# Mutating a minibinder against an Hsp90 activator homologue

The target is an Activator of Hsp90 ATPase homologue 1/2-like C-terminal domain-containing protein from Actinomycetes.

Target sequence: MTSKSDDPGLHRGSLGIGKDGSFQIHFERHFPFSPSVVWQWLVDPDKLSKWLPGSTISPLVGGQVLYDFGDEGQATGDVISLQAPTTGAGHLEHSWNWDGVPTPSIVKWEIQPTADGSRLSLNHREVPREPAREFGMGWHMILDSLQLAVSGSAVDEAWNLDEETIAYYVNDD

Starting binder: MDYVEVFRRFREFLEKNKGTLNMNKSEKEIDSIFDELGFTEEEKDRAGRALIFIYRIFMRRLR

The predicted pose of the binder on its target:
Amino acid sequence: MTSKSDDPGLHRGSLGIGKDGSFQIHFERHFPFSPSVVWQWLVDPDKLSKWLPGSTISPLVGGQVLYDFGDEGQATGDVISLQAPTTGAGHLEHSWNWDGVPTPSIVKWEIQPTADGSRLSLNHREVPREPAREFGMGWHMILDSLQLAVSGSAVDEAWNLDEETIAYYVNDD
Amino acid sequence: MDYVEVFRRFREFLEKNKGTLNMNKSEKEIDSIFDELGFTEEEKDRAGRALIFIYRIFMRRLR
């Protein structure tokens, strides 16, 4: 829910129990841009640098993934599968290894065309209970950054999350 | 627990004390701020990582 019509980061993610009893984090965000445009912001290094400086993805199966969050840490992984949205829908699935978390988890990005642009879905599954709230909060800010960057805006405010939203993720009901 | 108030109190503390905060504070020193504010062990356990994140963002924006 948003209090303003021009807020790009409106929807909070959901945390739930996945098929294997581990946590699953899910977001859906809408973009007024085609799937191919949104895809480039996930994989093109020049575009990626605008919302996740220092991060890289090699967009091929087995390609390396590095998301660099500076002092907050970094995630490493490998591309498991991908499909560029050349005919409509697309996806990017990769592993996620976070410092201090002994088991890897899986991130899947999906892009679907809509009448007004694209729906980007993010699903982070097989997440251990301990980091799940932090990952949910992190993804909220990351996706806010993406939406700002795709719109040509500075991304700094995405990282200054309001207290109610922080509490939403910390207070996992 | 009202974690909204935990985060508001922490940000208020940072704003009030911004003239004396050290940019290079370790996580151990930030934990002493939690104790000064009277956060419970449960609050520190559940919210401590988010509080440290808030501190880091606050300090970056000051400089």
């Amino acid at each position: 829910m948003t209090s303003k019509s021009d807020d790009p980061g409106l929807h909070r993610g959901s945390l739930g129990i996945g098929k294997d009893g581990s946590f699953q984090i899910h977001f859906e965000r809408h973009f007024p841009f085609s799937p191919s445009v949104v895809w480039q912001w996930l994989v093109d290094p020049d575009k990626l640098s605008k919302w996740l400086p220092g991060s890289t993805i090699s967009p091929l199966v087995g390609g390396q993934v590095l998301y660099d969050f500076g002092d907050e840490g970094q995630a490493t992984g490998d591309v498991i599968s991908l499909q560029a949205p050349t005919t409509g829908a697309g996806h990017l699935e990769h592993s996620w290894n976070w410092d201090g978390v002994p088991t890897p988890s899986i991130v899947k990005w999906e892009i679907q065309p809509t009448a007004d642009g694209s729906r980007l879905s993010l699903n982070h599954r097989e997440v251990p209970r301990e980091p799940a709230r932090e990952f949910g909060m992190g993804w909220h800010m990351i996706l806010d950054s993406l939406q700002l960057a795709v719109s040509g805006s500075a991304v700094d405010e995405a990282w200054n999350l309001d207290e109610e939203t922080i509490a939403y993720y910390v207070n996992d009901d | 627990m009202d974690y909204v108030e935990v985060f508001r109190r922490f940000r208020e503390f940072l704003e009030k004390n911004k003239g004396t905060l050290n940019m290079n504070k370790s996580e151990k020193e930030i934990d002493s701020i939690f104790d000064e504010l009277g956060f419970t062990e449960e609050e520190k356990d559940r919210a401590g990582r988010a509080l440290i994140f808030i501190y880091r963002i606050f300090m970056r924006r000051l400089r």

All structures and binding effects here were computed, and only experiments could confirm them.

## K25L and S26A

We begin with K25L and S26A, which made the starting design a better predicted binder and gave us the running best. Both sat in the binder's second helix, with no lasting target contact before or after. Elsewhere, binder Arg49 and Arg60 gained hydrogen bonds to the target's backbone, while binder Arg56 lost its salt bridge to target Glu72. Leucine and alanine suit helices, so the benefit may have been indirect.

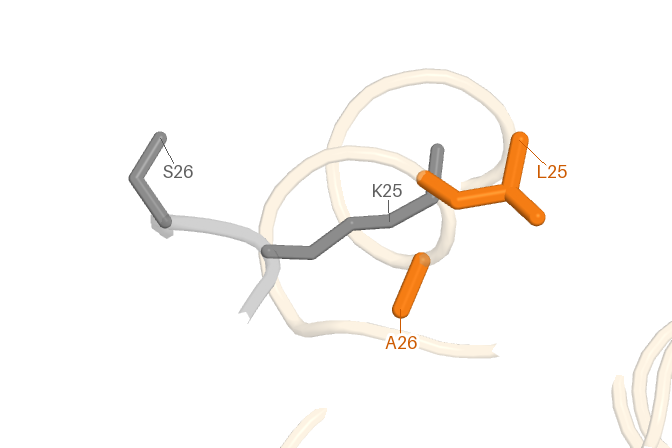
K25L and S26A, with the old binder overlaid on the new pose, old side chains gray, new ones orange, and no target residues (otherwise blue) near enough to draw. Here and below, any dashes link polar atoms that lie close in one sampled model; only those that persist from model to model count as bonds in the text.

## N24G and L51M

With N24G and L51M added, the modelled interaction got stronger, and this design became the running best. Neither binder position, in the second and third helices respectively, touched the target consistently with either residue. The contacts offered no explanation for the gain.

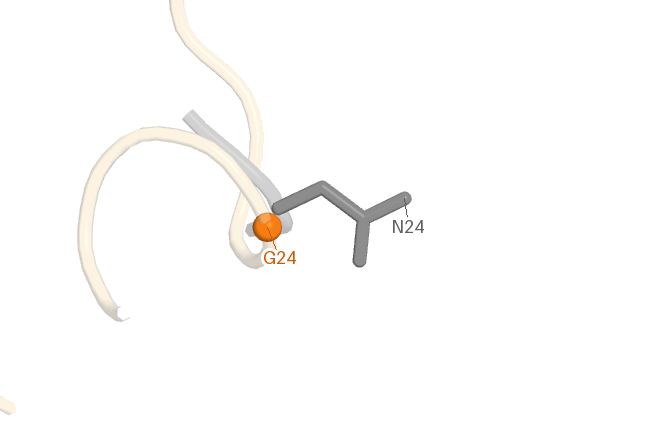
N24G, with no target residue near enough to draw.

## F7L and R60H

Next came F7L and R60H, and predicted binding was weaker, so both were dropped. In the binder's first helix, Phe7 had rested against target Glu163, Ile166, Ala167 and Val170; the smaller leucine no longer reached Val170. In the third helix, histidine kept Arg60's contact with target Trp159 and hydrogen-bonded to it, but gave up a salt bridge to target Glu72. Either loss could have mattered.

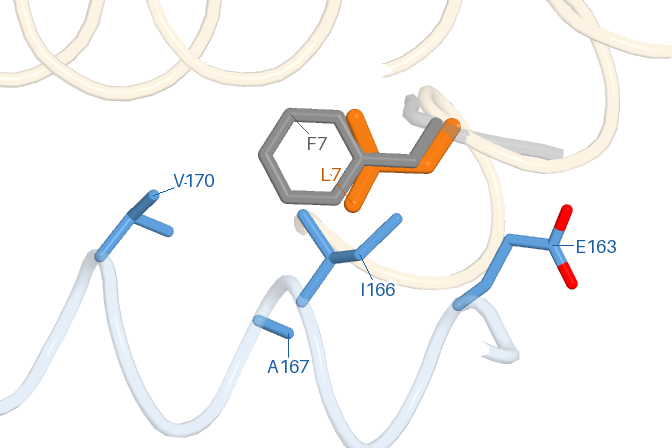
F7L beside target Glu163, Ile166, Ala167 and Val170.

## R49S and I54T

The design carrying R49S and I54T was a far poorer predicted binder and was set aside. Arg49, in the binder's third helix, had formed a salt bridge with target Glu134 and a hydrogen bond to the backbone of target Glu130. Serine, short and uncharged, only grazed Glu130. Threonine kept little of binder Ile54's contact with target Ile166, so the pair probably cost both charge pairing and hydrophobic packing.

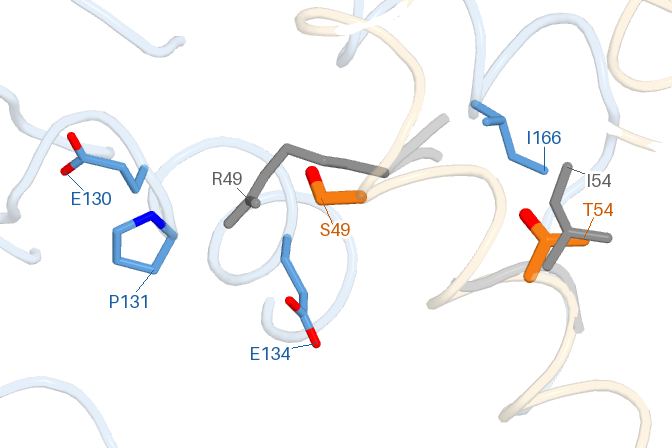
R49S and I54T with target Glu130, Pro131, Glu134 and Ile166.

## F53V and I57T

The modelled interaction got weaker with F53V and I57T, leaving the running best unchanged. Binder Phe53 had lain across target Glu134, Met137 and Met141, whereas valine reached only Glu134. A turn along the third helix, threonine kept Ile57's contact with target Met141 and added target Trp159. Methionines pack well against aromatic rings, making the lost ring a plausible cause, though threonine's polarity may have contributed.

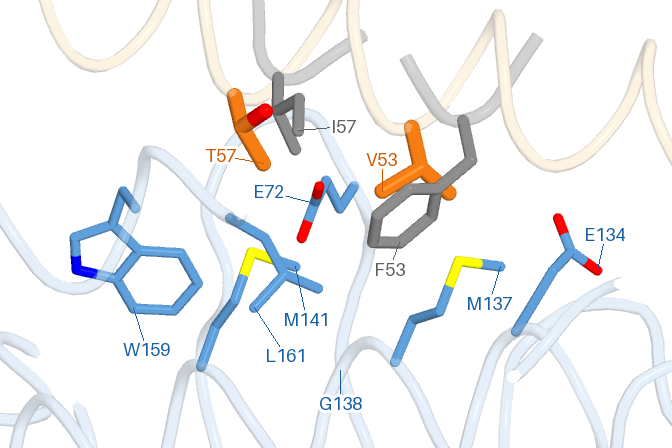
F53V and I57T among target residues including Glu134, Met137, Met141 and Trp159.

## F53V and R61K

Pairing F53V with R61K also gave a poorer predicted binder, and neither was kept. Valine again lost target Met137 and only brushed Glu134 and Met141. Near the binder's end, lysine stayed against target Asn160 but lacked Arg61's hydrogen bonds to the backbone of target Asp156 and Trp159. Arginine's branched tip may be better at spanning such a loop.

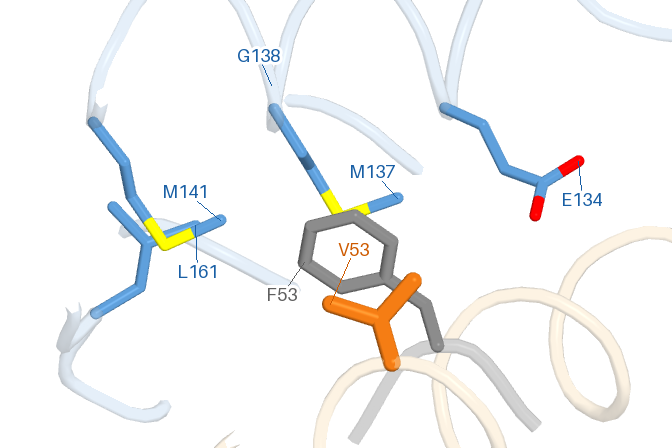
F53V with target Glu134, Met137, Gly138, Met141 and Leu161.

## R49H and R61W

Predicted binding was much weaker with R49H and R61W, which were discarded. Histidine, shorter than binder Arg49 and mostly neutral, lost the salt bridge and hydrogen bond and scarcely met target Glu134. Tryptophan settled against target Pro53 and Trp159, without binder Arg61's hydrogen bonds. The new packing apparently could not make up for the missing polar interactions.

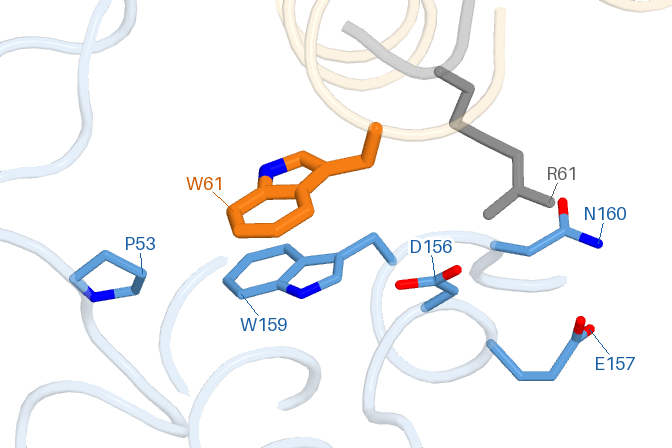
R61W near target Pro53, Asp156, Glu157, Trp159 and Asn160.

## F7Y and R46K

F7Y together with R46K made the modelled interaction weaker, so the running best stood. Tyrosine at binder position 7 hydrogen-bonded to target Asn171, but both it and binder Tyr3 lost touch with target Val170. In the third helix, lysine preserved Arg46's salt bridge to target Asp173 while losing its packing and backbone hydrogen bond with Val170. A looser hold around that valine may have been the cost.

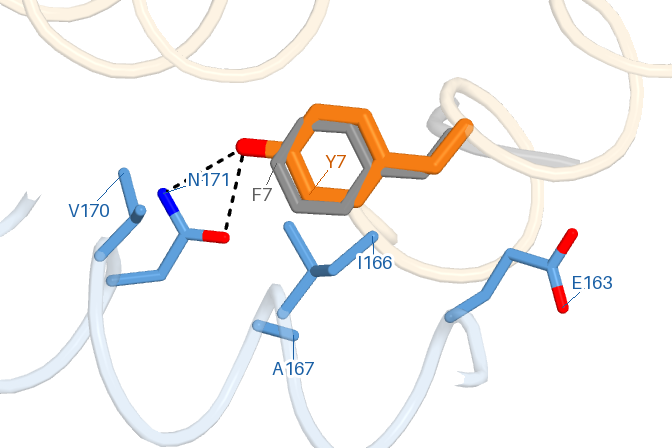
F7Y beside target Glu163, Ile166, Ala167, Val170 and Asn171.

## F7W and R49M

Combining F7W with R49M produced a much poorer predicted binder, which went no further. The design could not be placed reliably on the target, so its contacts were unknown. Tryptophan may have crowded binder Phe7's site, and methionine could not supply the charge that binder Arg49 had offered target Glu134.

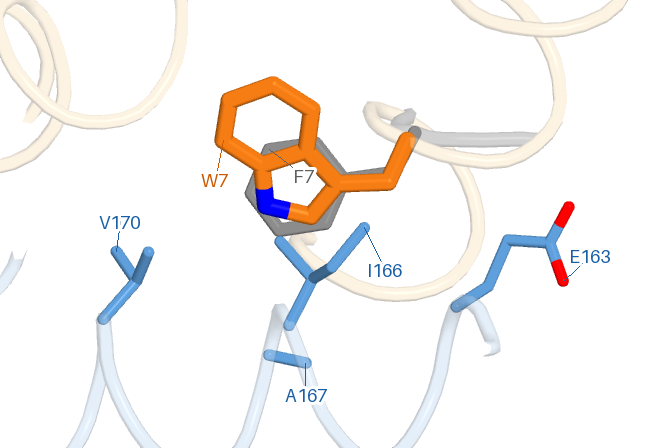
F7W, whose placement is uncertain, with target Glu163, Ile166, Ala167 and Val170.

## R11S and I57L

With R11S and I57L, predicted binding was weaker, and both were left behind. Arg11, in the binder's first helix, had made a salt bridge to target Glu163 and a hydrogen bond to the backbone of target Leu161. Serine offered only a hydrogen bond to Glu163. Leucine maintained binder Ile57's contact with target Met141, which made the arginine the likelier loss, although the mutations were not separated.

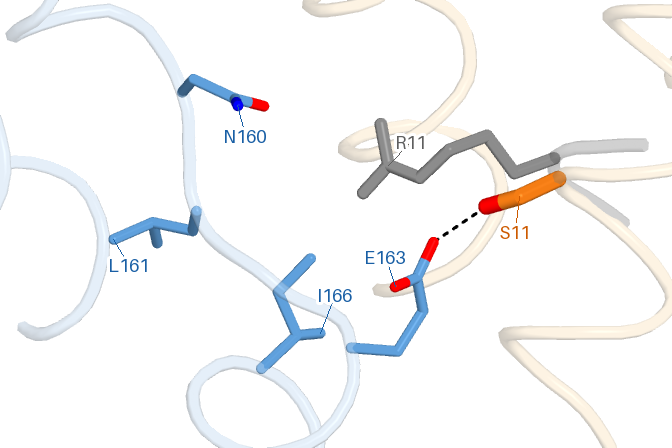
R11S with target Asn160, Leu161, Glu163 and Ile166.

## R8T and A50L

The modelled interaction got far weaker with R8T and A50L, and neither was retained. Binder position 8 only skimmed target Glu163, as arginine or threonine. Binder Ala50 had lightly touched target Ile166 and Val170, while leucine pressed against target Arg133, Glu134, Met137 and Val170. That bulk may have wedged the third helix out of position, since binder Arg60 also lost contact with target Trp159.

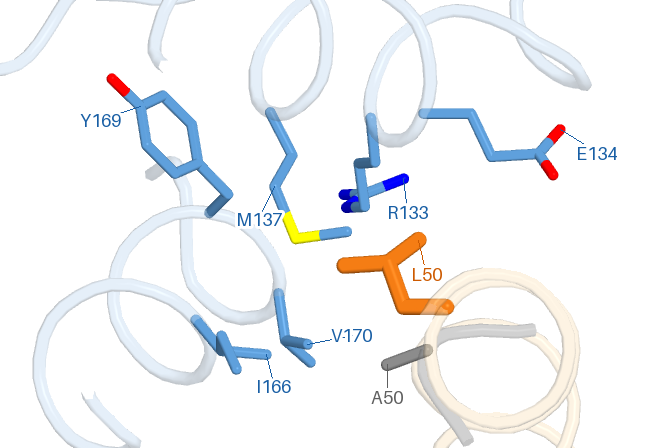
A50L among target Arg133, Glu134, Met137, Ile166, Tyr169 and Val170.

## L37S and R46K

L37S and R46K yielded a better predicted binder, which took over as the running best. Position 37, in the binder's second helix, had no persistent target contact either way. Binder Lys46 formed a salt bridge with target Asp172, where arginine had used Asp173. It gave up target Val170 and leaned against target Arg133, despite their shared positive charge. Because R46K had also appeared in a poorer design with F7Y, we cannot credit the lysine alone.

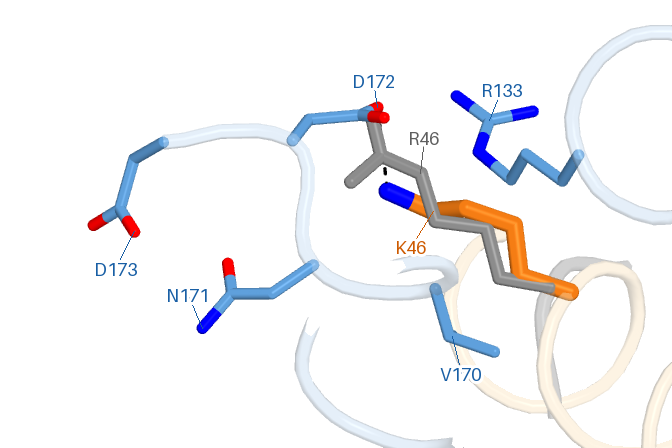
R46K with target Arg133, Val170, Asn171, Asp172 and Asp173.

## F7L and R49F

Predicted binding was weaker after F7L and R49F, so neither was adopted. Leucine at binder position 7 held target Glu163 and Ile166 but missed Ala167 and Val170. At position 49, phenylalanine spread over target Arg133, Glu134, Met137 and Val170, at the price of the salt bridge to Glu134. Broader packing there apparently did not offset the combined losses.

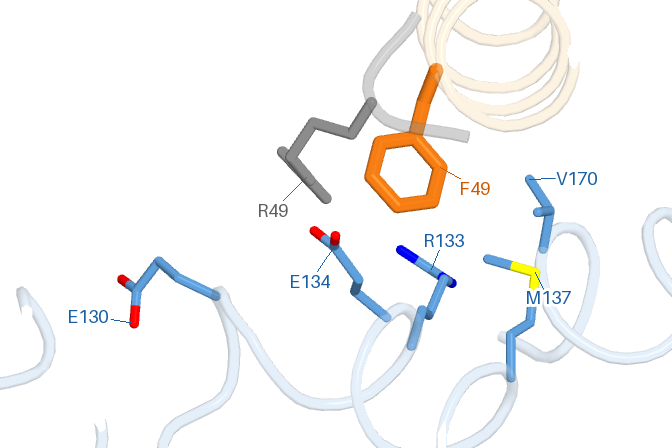
R49F against target Glu130, Arg133, Glu134, Met137 and Val170.

## Y3L and A47Q

The design with Y3L and A47Q was a far poorer predicted binder and was abandoned. Near the start of the binder's first helix, Tyr3 had covered target Ala167, Val170 and Asn171; leucine retained only Ala167. Binder position 47 just grazed target Val170 with either side chain. The missing ring was the more visible change, though glutamine could have played a part.

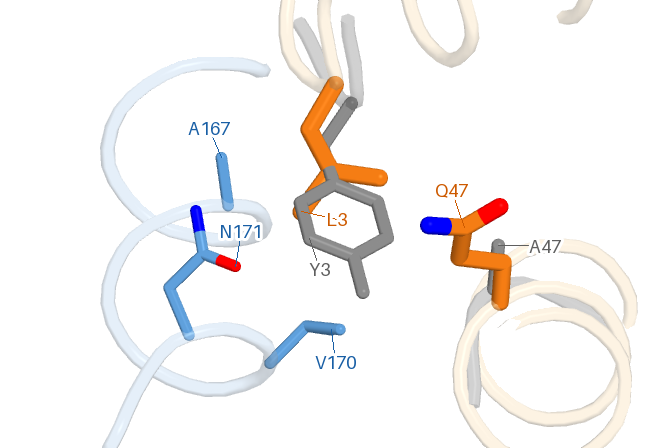
Y3L and A47Q with target Ala167, Val170 and Asn171.

## K46M and R60A

Under K46M and R60A the modelled interaction got weaker, and the running best stayed in place. Methionine still lay against target Arg133 but lacked binder Lys46's salt bridge to target Asp172. Alanine lost both binder Arg60's hydrogen bond to the backbone of target Phe69 and its contact with target Trp159. Removing positive charges probably suited this acidic target poorly.

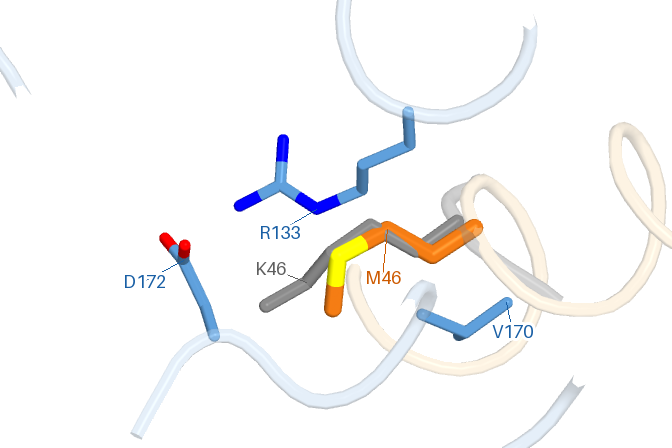
K46M near target Arg133, Val170 and Asp172.

## F7N and F53I

F7N with F53I left predicted binding much weaker, and the pair was rejected. Asparagine at binder position 7 touched target Glu163 and hydrogen-bonded to Asn171, but lost Ile166, Ala167 and Val170. Isoleucine at position 53 kept target Glu134 and Met137, trading Met141 for Val170. Binder Tyr3 also slipped off target Ala167 and Val170, suggesting that the hydrophobic center of the interface had loosened.

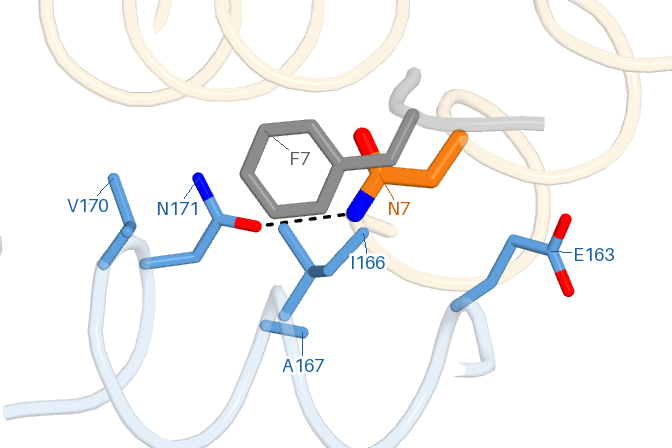
F7N beside target Glu163, Ile166, Ala167, Val170 and Asn171.

## A50D and R60Q

A50D and R60Q gave a much poorer predicted binder and were not carried forward. No dependable bound arrangement emerged, so we can only infer why. Binder Ala50 had sat near target Glu134, Met137, Ile166 and Val170, an acidic and hydrophobic setting ill suited to aspartate. Glutamine also removed binder Arg60's positive charge.

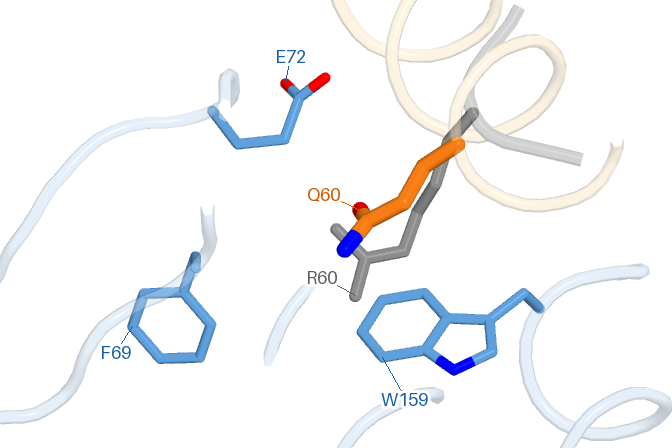
R60Q, whose placement is uncertain, with target Phe69, Glu72 and Trp159.

## The best design and what the predictions favor

The overall best design carried N24G, K25L, S26A, L37S, R46K and L51M. It was a far better predicted binder than the start, with a confidently modelled interface. Of its mutated positions, only 46 consistently touched the target.

Final binder: MDYVEVFRRFREFLEKNKGTLNMGLAEKEIDSIFDESGFTEEEKDKAGRAMIFIYRIFMRRLR

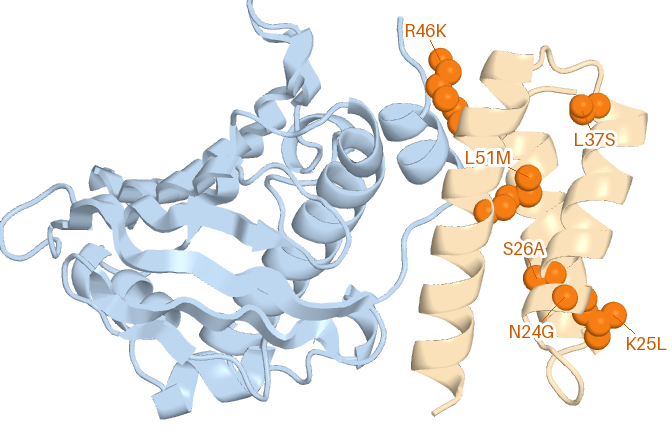
The final complex, with the target pale blue, the binder pale orange and side chains that differ from the start as orange spheres.

Because mutations came in pairs, the lessons for single positions are inferences. The predictions favor a hydrophobic center built from the binder's first and third helices. That means Tyr3 and Phe7 over target Ala167 and Val170, Phe53 against target Met137 and Met141, Ile54 against target Ile166, and Ile57 between target Met141 and Trp159.

Around that center, they favor long, positive binder side chains: Arg11 for target Glu163, Arg49 for target Glu134, and lysine or arginine at 46 for the target's terminal aspartates. Binder Arg60 and Arg61 supply hydrogen bonds to target loop backbones.

They argue against replacing the binder's aromatic rings, even with other aromatics at position 7, against removing those positive charges, and against putting bulk or negative charge in place of its small Ala50.